Interviewer: How does a small helical protein cover a surface where greasy side chains lie among charged and polar ones? That is the problem posed by this site on Str. FM013, from Penicillium.

The target sequence: MTRVTRWSDKEVTVAVYFTSRGVRPKSVRCLLKRRGFDRSCDAIESKVALVLKQHAHLRGPKGPKRRWDWRTVDGWIDDLLGSPESVNTLINITFEDAEDVASFAAS

The starting 77-residue minibinder: KKKSSRSAERALLLLLLFLIDLAGFFPPDAAERAIKQFQKALSRLVRRRFSPEESPQYDQRFDKVIKAIRRAISARQ

The predicted pose of the binder on its target:
């Protein structure tokens, strides 16, 4: 197996933030690529699942339709990167992001 | 200050990402109906959240993204 499995904190931030807001792996992949990170959809799904396994509190109380706790996610991300400016650079989407995500969906 | 305008911009752009994902999930005719409903909602939100001076710029930029989404739907057919 030649795949690189270690994720930088920046990559984790993008994947967790957008996945928690309902963005699907194909679109998260595009957002990662625009920020200089190359991850497959399967890698994104696996990493997010691992984060949830290790940090179950990122989701709300247990139940059949358990949701992500966005406030807890945002605090966790802030702690992970230790720099609000670095977090904002990664999670602030632009119109160019949206255009590329839409165009990527077409290909 | 510009903080509330930036927060509204981020919220609207996240809604556009939902629309892109939704359009890819449904058959093309259902996706087009969803796009029309989202365009109406987006236009109303733009009018509520941004000044009259800012609104046309957001309308133009959202239209560009919507056009890209429609091209993606057409490519599936």
């Amino acid at each position: 197996m030649t795949r690189v499995t270690r994720w930088s904190d920046k990559e984790v931030t993008v994947a967790v933030y957008f996945t928690s807001r309902g963005v699907r792996p194909k679109s998260v992949r595009c957002l990662l690529k625009r920020r200089g990170f190359d991850r497959s959809c399967d890698a994104i799904e696996s990493k997010v699942a691992l984060v949830l396994k290790q940090h179950a509190h990122l989701r709300g109380p247990k139940g059949p339709k358990r949701r992500w706790d966005w406030r807890t996610v945002d605090g966790w991300i802030d702690d992970l990167l230790g720099s609000p400016e670095s977090v904002n650079t990664l999670i602030n989407i632009t119109f160019e992001d949206a255009e590329d995500v839409a165009s990527f969906a077409a290909s | 200050k510009k903080k509330s305008s930036r927060s509204a911009e981020r919220a609207l752009l996240l809604l556009l990402l939902f629309l892109i994902d939704l359009a890819g999930f449904f058959p093309p005719d259902a996706a087009e109906r969803a796009i029309k409903q989202f365009q109406k909602a987006l236009s109303r939100l733009v009018r509520r959240r941004f000044s009259p001076e800012e609104s046309p710029q957001y309308d133009q930029r959202f239209d560009k993204v919507i056009k890209a989404i429609r091209r993606a739907i057409s490519a599936r057919q």

Designer: It has to bury the greasy parts without stranding polar groups away from water. Every structure and outcome here is computed, with no measurement behind it.

Interviewer: The first step changes alanine 72 to isoleucine in the binder's third helix, against target Ala105 and Ala106. Does predicted binding drop?

Designer: Yes, it drops, and no reliable bound arrangement emerges. The branched side chain may be too bulky there. The starting design remains the parent sequence, on which the next edits are made.

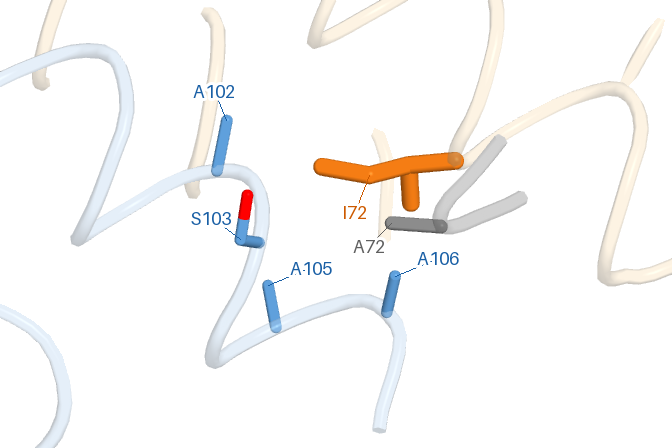
Alanine 72 to isoleucine, with the old side chain gray, the new one orange, and target Ala102, Ser103, Ala105 and Ala106 blue. These views use one predicted model apiece and draw its polar contacts as dashes; a bond that most other predictions lack is treated as absent in the text.

Interviewer: In the first helix, take phenylalanine 18 to leucine and isoleucine 20 to valine. The phenylalanine has no stable contact; the isoleucine meets target Val101 and Ala102. Is the predicted effect positive, negative or null?

Designer: Positive, and both edits carry forward. Binder Val20 keeps those partners, Leu18 grazes target Arg21, Gly22 and Val23, and binder Leu16 gains target Phe95 and Ala98. Smaller side chains may let the helix settle differently, though neither edit can be credited alone.

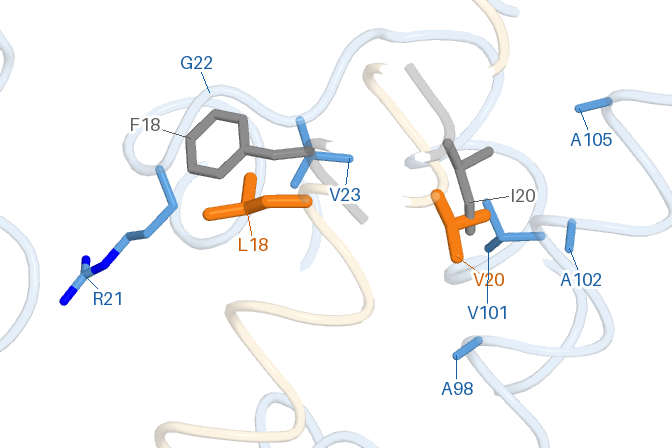
Isoleucine 20 to valine and phenylalanine 18 to leucine, with target Arg21, Gly22, Val23, Val101 and Ala102.

Interviewer: Tell me what leucine 14 to glutamate with phenylalanine 62 to tyrosine does to affinity. The leucine lies against target Arg21 and Ile93, the third-helix phenylalanine against target Phe95.

Designer: It lowers predicted affinity sharply, leaving no dependable complex. Both edits add polarity to nonpolar contacts, which probably makes burial costly.

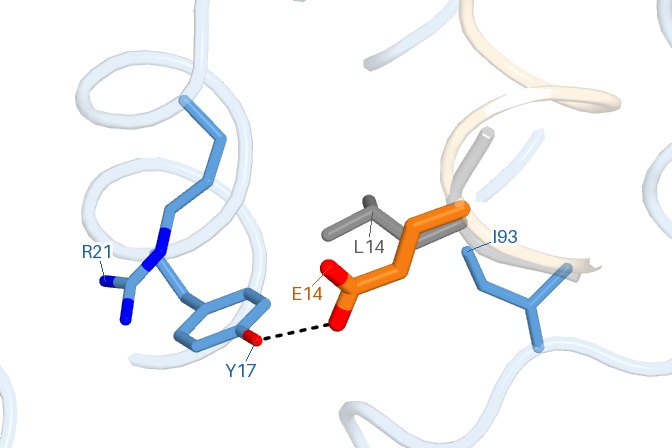
Leucine 14 to glutamate, with target Tyr17, Arg21 and Ile93.

Interviewer: Binder Ala68 just brushes target Ala102. Does alanine 68 to glycine improve recognition?

Designer: No, modelled recognition worsens. Glycine still brushes that alanine, but binder Leu16 loses target Ala98, and binder Asp21 loses target Val23 and its salt bridge to target Arg24. Glycine's flexibility may loosen the third helix.

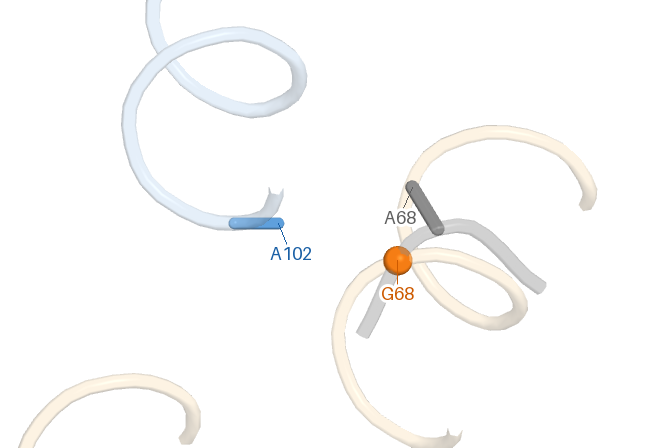
Alanine 68 to glycine, with target Ala102.

Interviewer: Binder Arg10 hydrogen-bonds to target Asn88 and Asn92, while binder Leu17 nestles among target Phe18, Leu31, Ile93 and Val101. Weaker or stronger with arginine 10 to asparagine and leucine 17 to alanine?

Designer: Much weaker in the prediction, with no trustworthy placement. Asparagine may fall short of the polar partners, and alanine probably leaves a cavity.

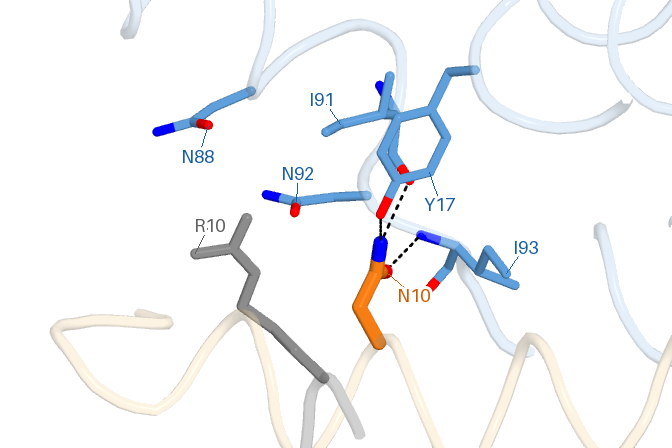
Arginine 10 to asparagine, with target Asn88, Asn92 and Ile93.

Interviewer: Tell me whether arginine 10 to leucine with valine 20 to phenylalanine improves affinity. The arginine holds those two asparagines, and the valine touches target Val101 and Ala102.

Designer: No, expected affinity drops steeply, and the binder's position becomes uncertain. Lost hydrogen bonds, crowding by the ring, or both could be responsible.

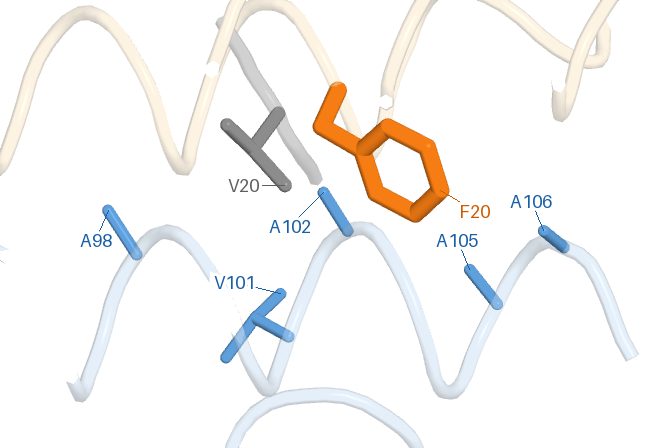
Valine 20 to phenylalanine, with target Ala98, Val101, Ala102 and Ala105.

Interviewer: Judge aspartate 21 to phenylalanine with isoleucine 69 to leucine. The aspartate touches target Val23, pairs with target Arg24, and hydrogen-bonds to that arginine's backbone and target Ser27. The isoleucine skims target Ala102. Does binding drop?

Designer: Yes, computed binding drops heavily, without a convincing complex. Phenylalanine cannot replace that polar network, a likely cause, although the other edit may contribute.

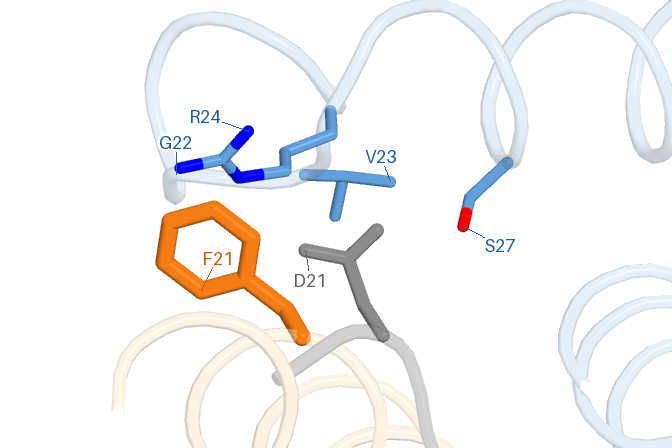
Aspartate 21 to phenylalanine, with target Val23, Arg24 and Ser27.

Interviewer: This step is arginine 10 to leucine alone, replacing the partner of target Asn88 and Asn92. Positive, negative or null?

Designer: Strongly negative, by prediction, with no reliable docking. This edit suffices to do the damage, probably because leucine is short and its side chain cannot hydrogen-bond. The earlier pairing therefore says little about phenylalanine at binder position 20.

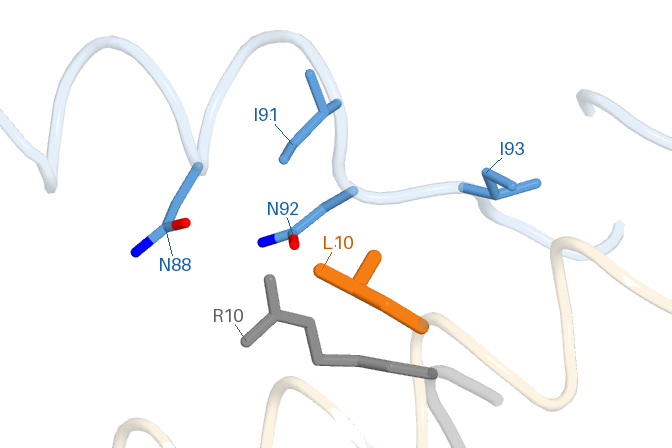
Arginine 10 to leucine, with target Asn88, Ile91, Asn92 and Ile93.

Interviewer: What do leucine 16 to valine and leucine 18 to aspartate do to affinity? The first leucine rests on target Phe95 and Ala98; the second grazes target Arg21, Gly22 and Val23.

Designer: They greatly lower predicted affinity, and the binding geometry is unresolved. Valine has less reach, and both replacements favor helices less than leucine does, so the first helix may suffer.

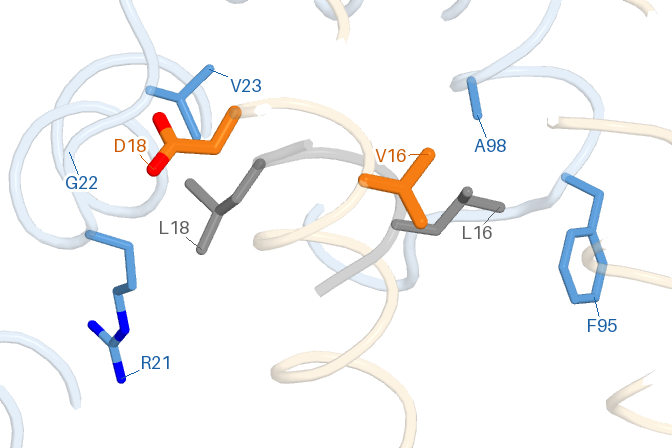
Leucine 18 to aspartate and leucine 16 to valine, with target Arg21, Val23, Phe95 and Ala98.

Interviewer: Does leucine 17 to tyrosine with leucine 18 to isoleucine improve recognition? The former sits among target Phe18, Leu31, Ile93 and Val101, the latter lightly against the stretch around target Gly22.

Designer: No, modelled recognition is far worse, with no credible bound structure. Tyrosine may be too large and polar for that hollow, though isoleucine's share is unknown.

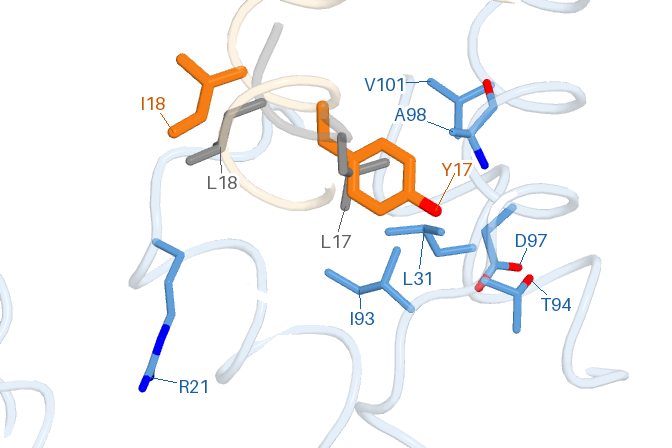
Leucine 17 to tyrosine and leucine 18 to isoleucine, with target Arg21, Leu31, Ile93 and Val101.

Interviewer: Weaker or stronger with arginine 10 to methionine and arginine 61 to methionine? The first bonds to the target's asparagines; the second lies on target Phe95 and forms salt bridges with target Glu96 and Glu99.

Designer: Weaker, as predicted binding goes. Binder Met10 touches target Asn92 without hydrogen bonding, and binder Met61 keeps only target Phe95. Binder Lys64 also loses its salt bridge to target Glu99. Long, flexible methionine seems to preserve some packing while giving up the polar interactions.

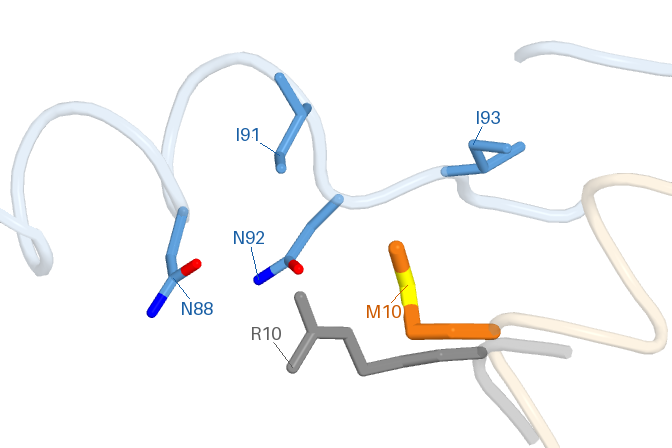
Arginine 10 to methionine, with target Asn88, Asn92 and Ile93.

Interviewer: Binder Gln57, in the third helix, has no lasting target contact. Tell me whether glutamine 57 to tyrosine improves affinity.

Designer: Yes, predicted affinity improves greatly, and this becomes the parent sequence. The tyrosine has no lasting contact either, and binder Asp21 loses its salt bridge to target Arg24. The contacts don't explain the gain.

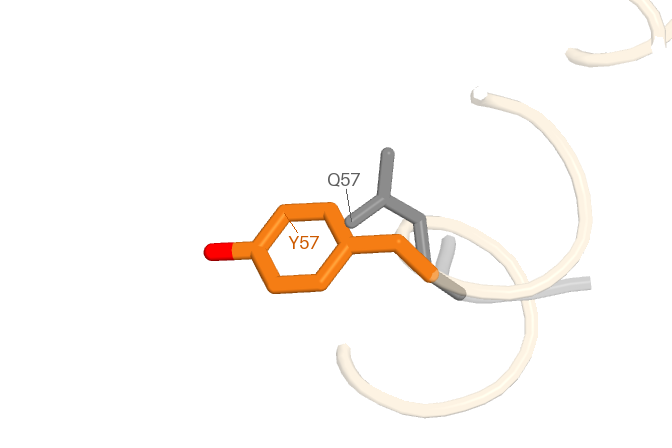
Glutamine 57 to tyrosine, with no target residue near enough to draw.

Interviewer: Judge arginine 61 to aspartate with lysine 64 to asparagine. The arginine now meets target Phe95 and Glu96, and the lysine pairs with target Glu99. Does binding drop?

Designer: Yes, computed binding falls a long way, leaving no dependable arrangement. Removing two positive charges and adding a negative one beside those glutamates plausibly creates repulsion.

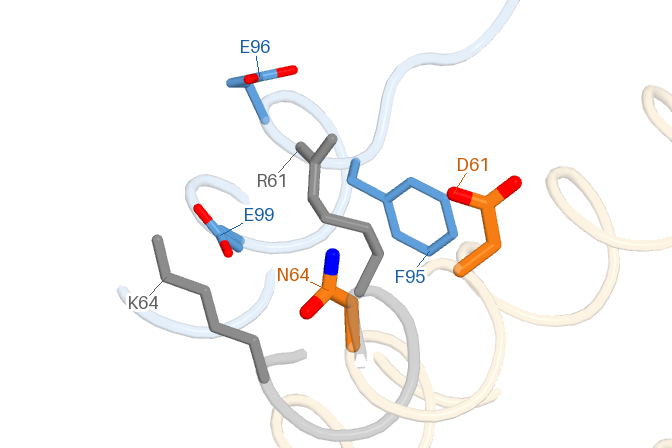
Arginine 61 to aspartate and lysine 64 to asparagine, with target Phe95, Glu96 and Glu99.

Interviewer: Binder Arg76, in the terminal loop, has no regular target partner. What does arginine 76 to methionine do: is it positive, negative or null?

Designer: Strongly negative in the model. Methionine reaches target Ala105, but contacts shift elsewhere: binder Leu16 loses target Phe95 and Ala98, and binder Leu17 trades target Phe18 for Ala98. A gain at the edge may come at the center's expense.

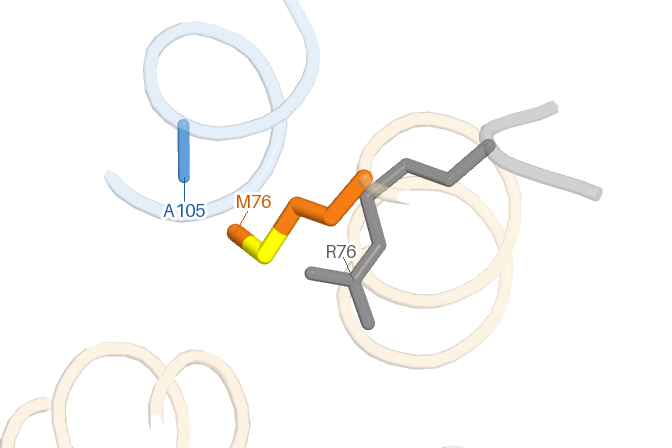
Arginine 76 to methionine, with target Ala105.

Interviewer: Tell me what arginine 61 to glycine with isoleucine 69 to phenylalanine does to affinity. The arginine contacts target Phe95 and Glu96, and the isoleucine sits against target Ala102.

Designer: It raises predicted affinity, and both edits join the parent sequence. Binder Phe69 spans target Ala102 and Ala106, while binder Gly61 only skims target Phe95. Along the first helix, some contacts form and others lapse. The ring's wider coverage may outweigh the lost salt bridge, but the two edits' effects cannot be separated.

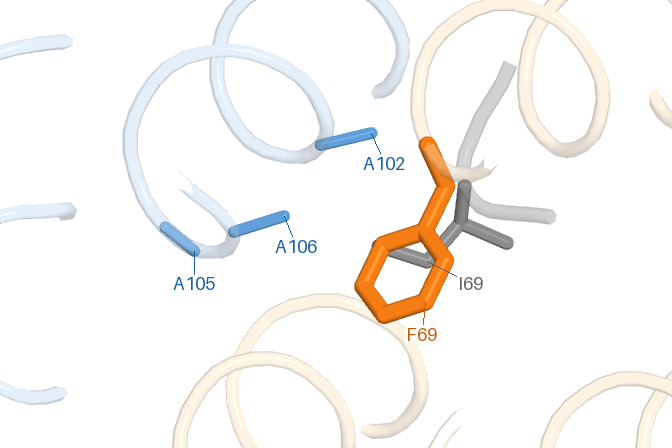
Isoleucine 69 to phenylalanine, with target Ala102, Ala105 and Ala106.

Interviewer: Does isoleucine 35 to valine with alanine 68 to valine improve recognition? The isoleucine, in the second helix, has no persistent target contact; the alanine brushes target Glu99 and Ser103.

Designer: No, predicted recognition is about the same, so the parent sequence stays. Binder Val68 meets both residues more fully, and binder Val35 still has no partner. Extra contact here apparently adds little.

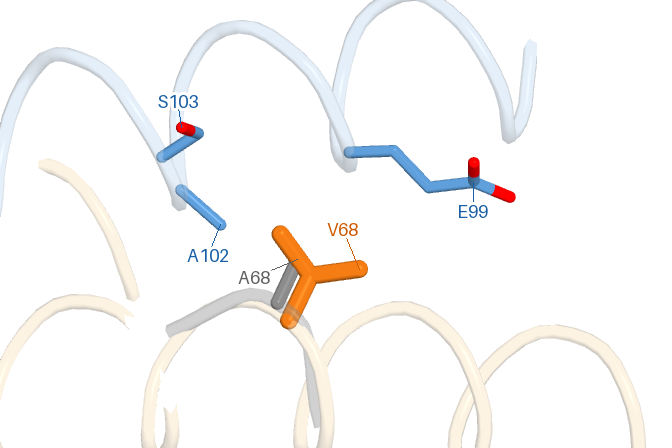
Alanine 68 to valine, with target Glu99, Ala102 and Ser103.

Interviewer: Which design comes out best overall?

Designer: The one carrying phenylalanine 18 to leucine, isoleucine 20 to valine, glutamine 57 to tyrosine, arginine 61 to glycine and isoleucine 69 to phenylalanine. It is predicted to bind far better than the start, with a confidently modelled interface.

Its sequence: KKKSSRSAERALLLLLLLLVDLAGFFPPDAAERAIKQFQKALSRLVRRRFSPEESPYYDQGFDKVIKAFRRAISARQ

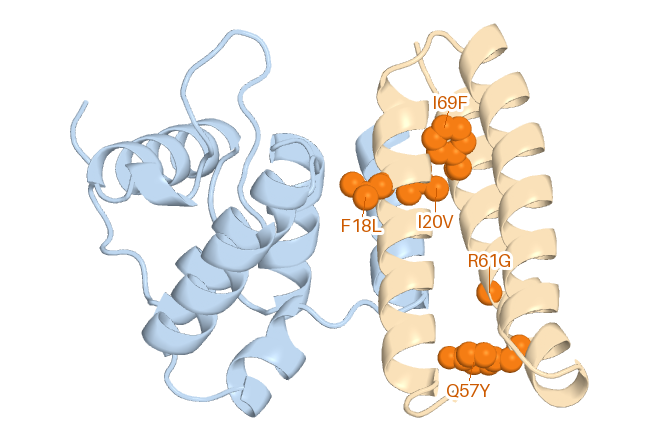
The whole final complex, with the target pale blue, the binder pale orange, and side chains that differ from the start as orange spheres.

Interviewer: So what does this target want from a binder?

Designer: The predictions favor a nonpolar first helix with a polar anchor at each end. Binder Leu13, Leu14, Leu16 and Leu17 cover the patch formed by target Phe18, Leu31, Ile93, Phe95, Ala98 and Val101, with binder Leu18 and Val20 alongside. Binder Arg10 hydrogen-bonds to target Asn92, and binder Asp21 to target Arg24 and Ser27. Of these anchors, only the arginine is tested alone.

On the third helix, they favor aromatic rings. Binder Tyr58 and Phe62 lie against target Phe95, joined in the final model by binder Tyr57, while binder Phe69 covers target Ala102 and Ala106. Alanine suits binder positions 68 and 72, and position 61 can do without arginine, at least alongside Phe69.

Single edits argue against leucine at binder position 10, glycine at 68, isoleucine at 72 and methionine at 76. Paired edits argue, less certainly, against shrinking the first helix's leucines or making them polar, replacing Asp21 with a greasy ring, and putting negative charge opposite the target's glutamates.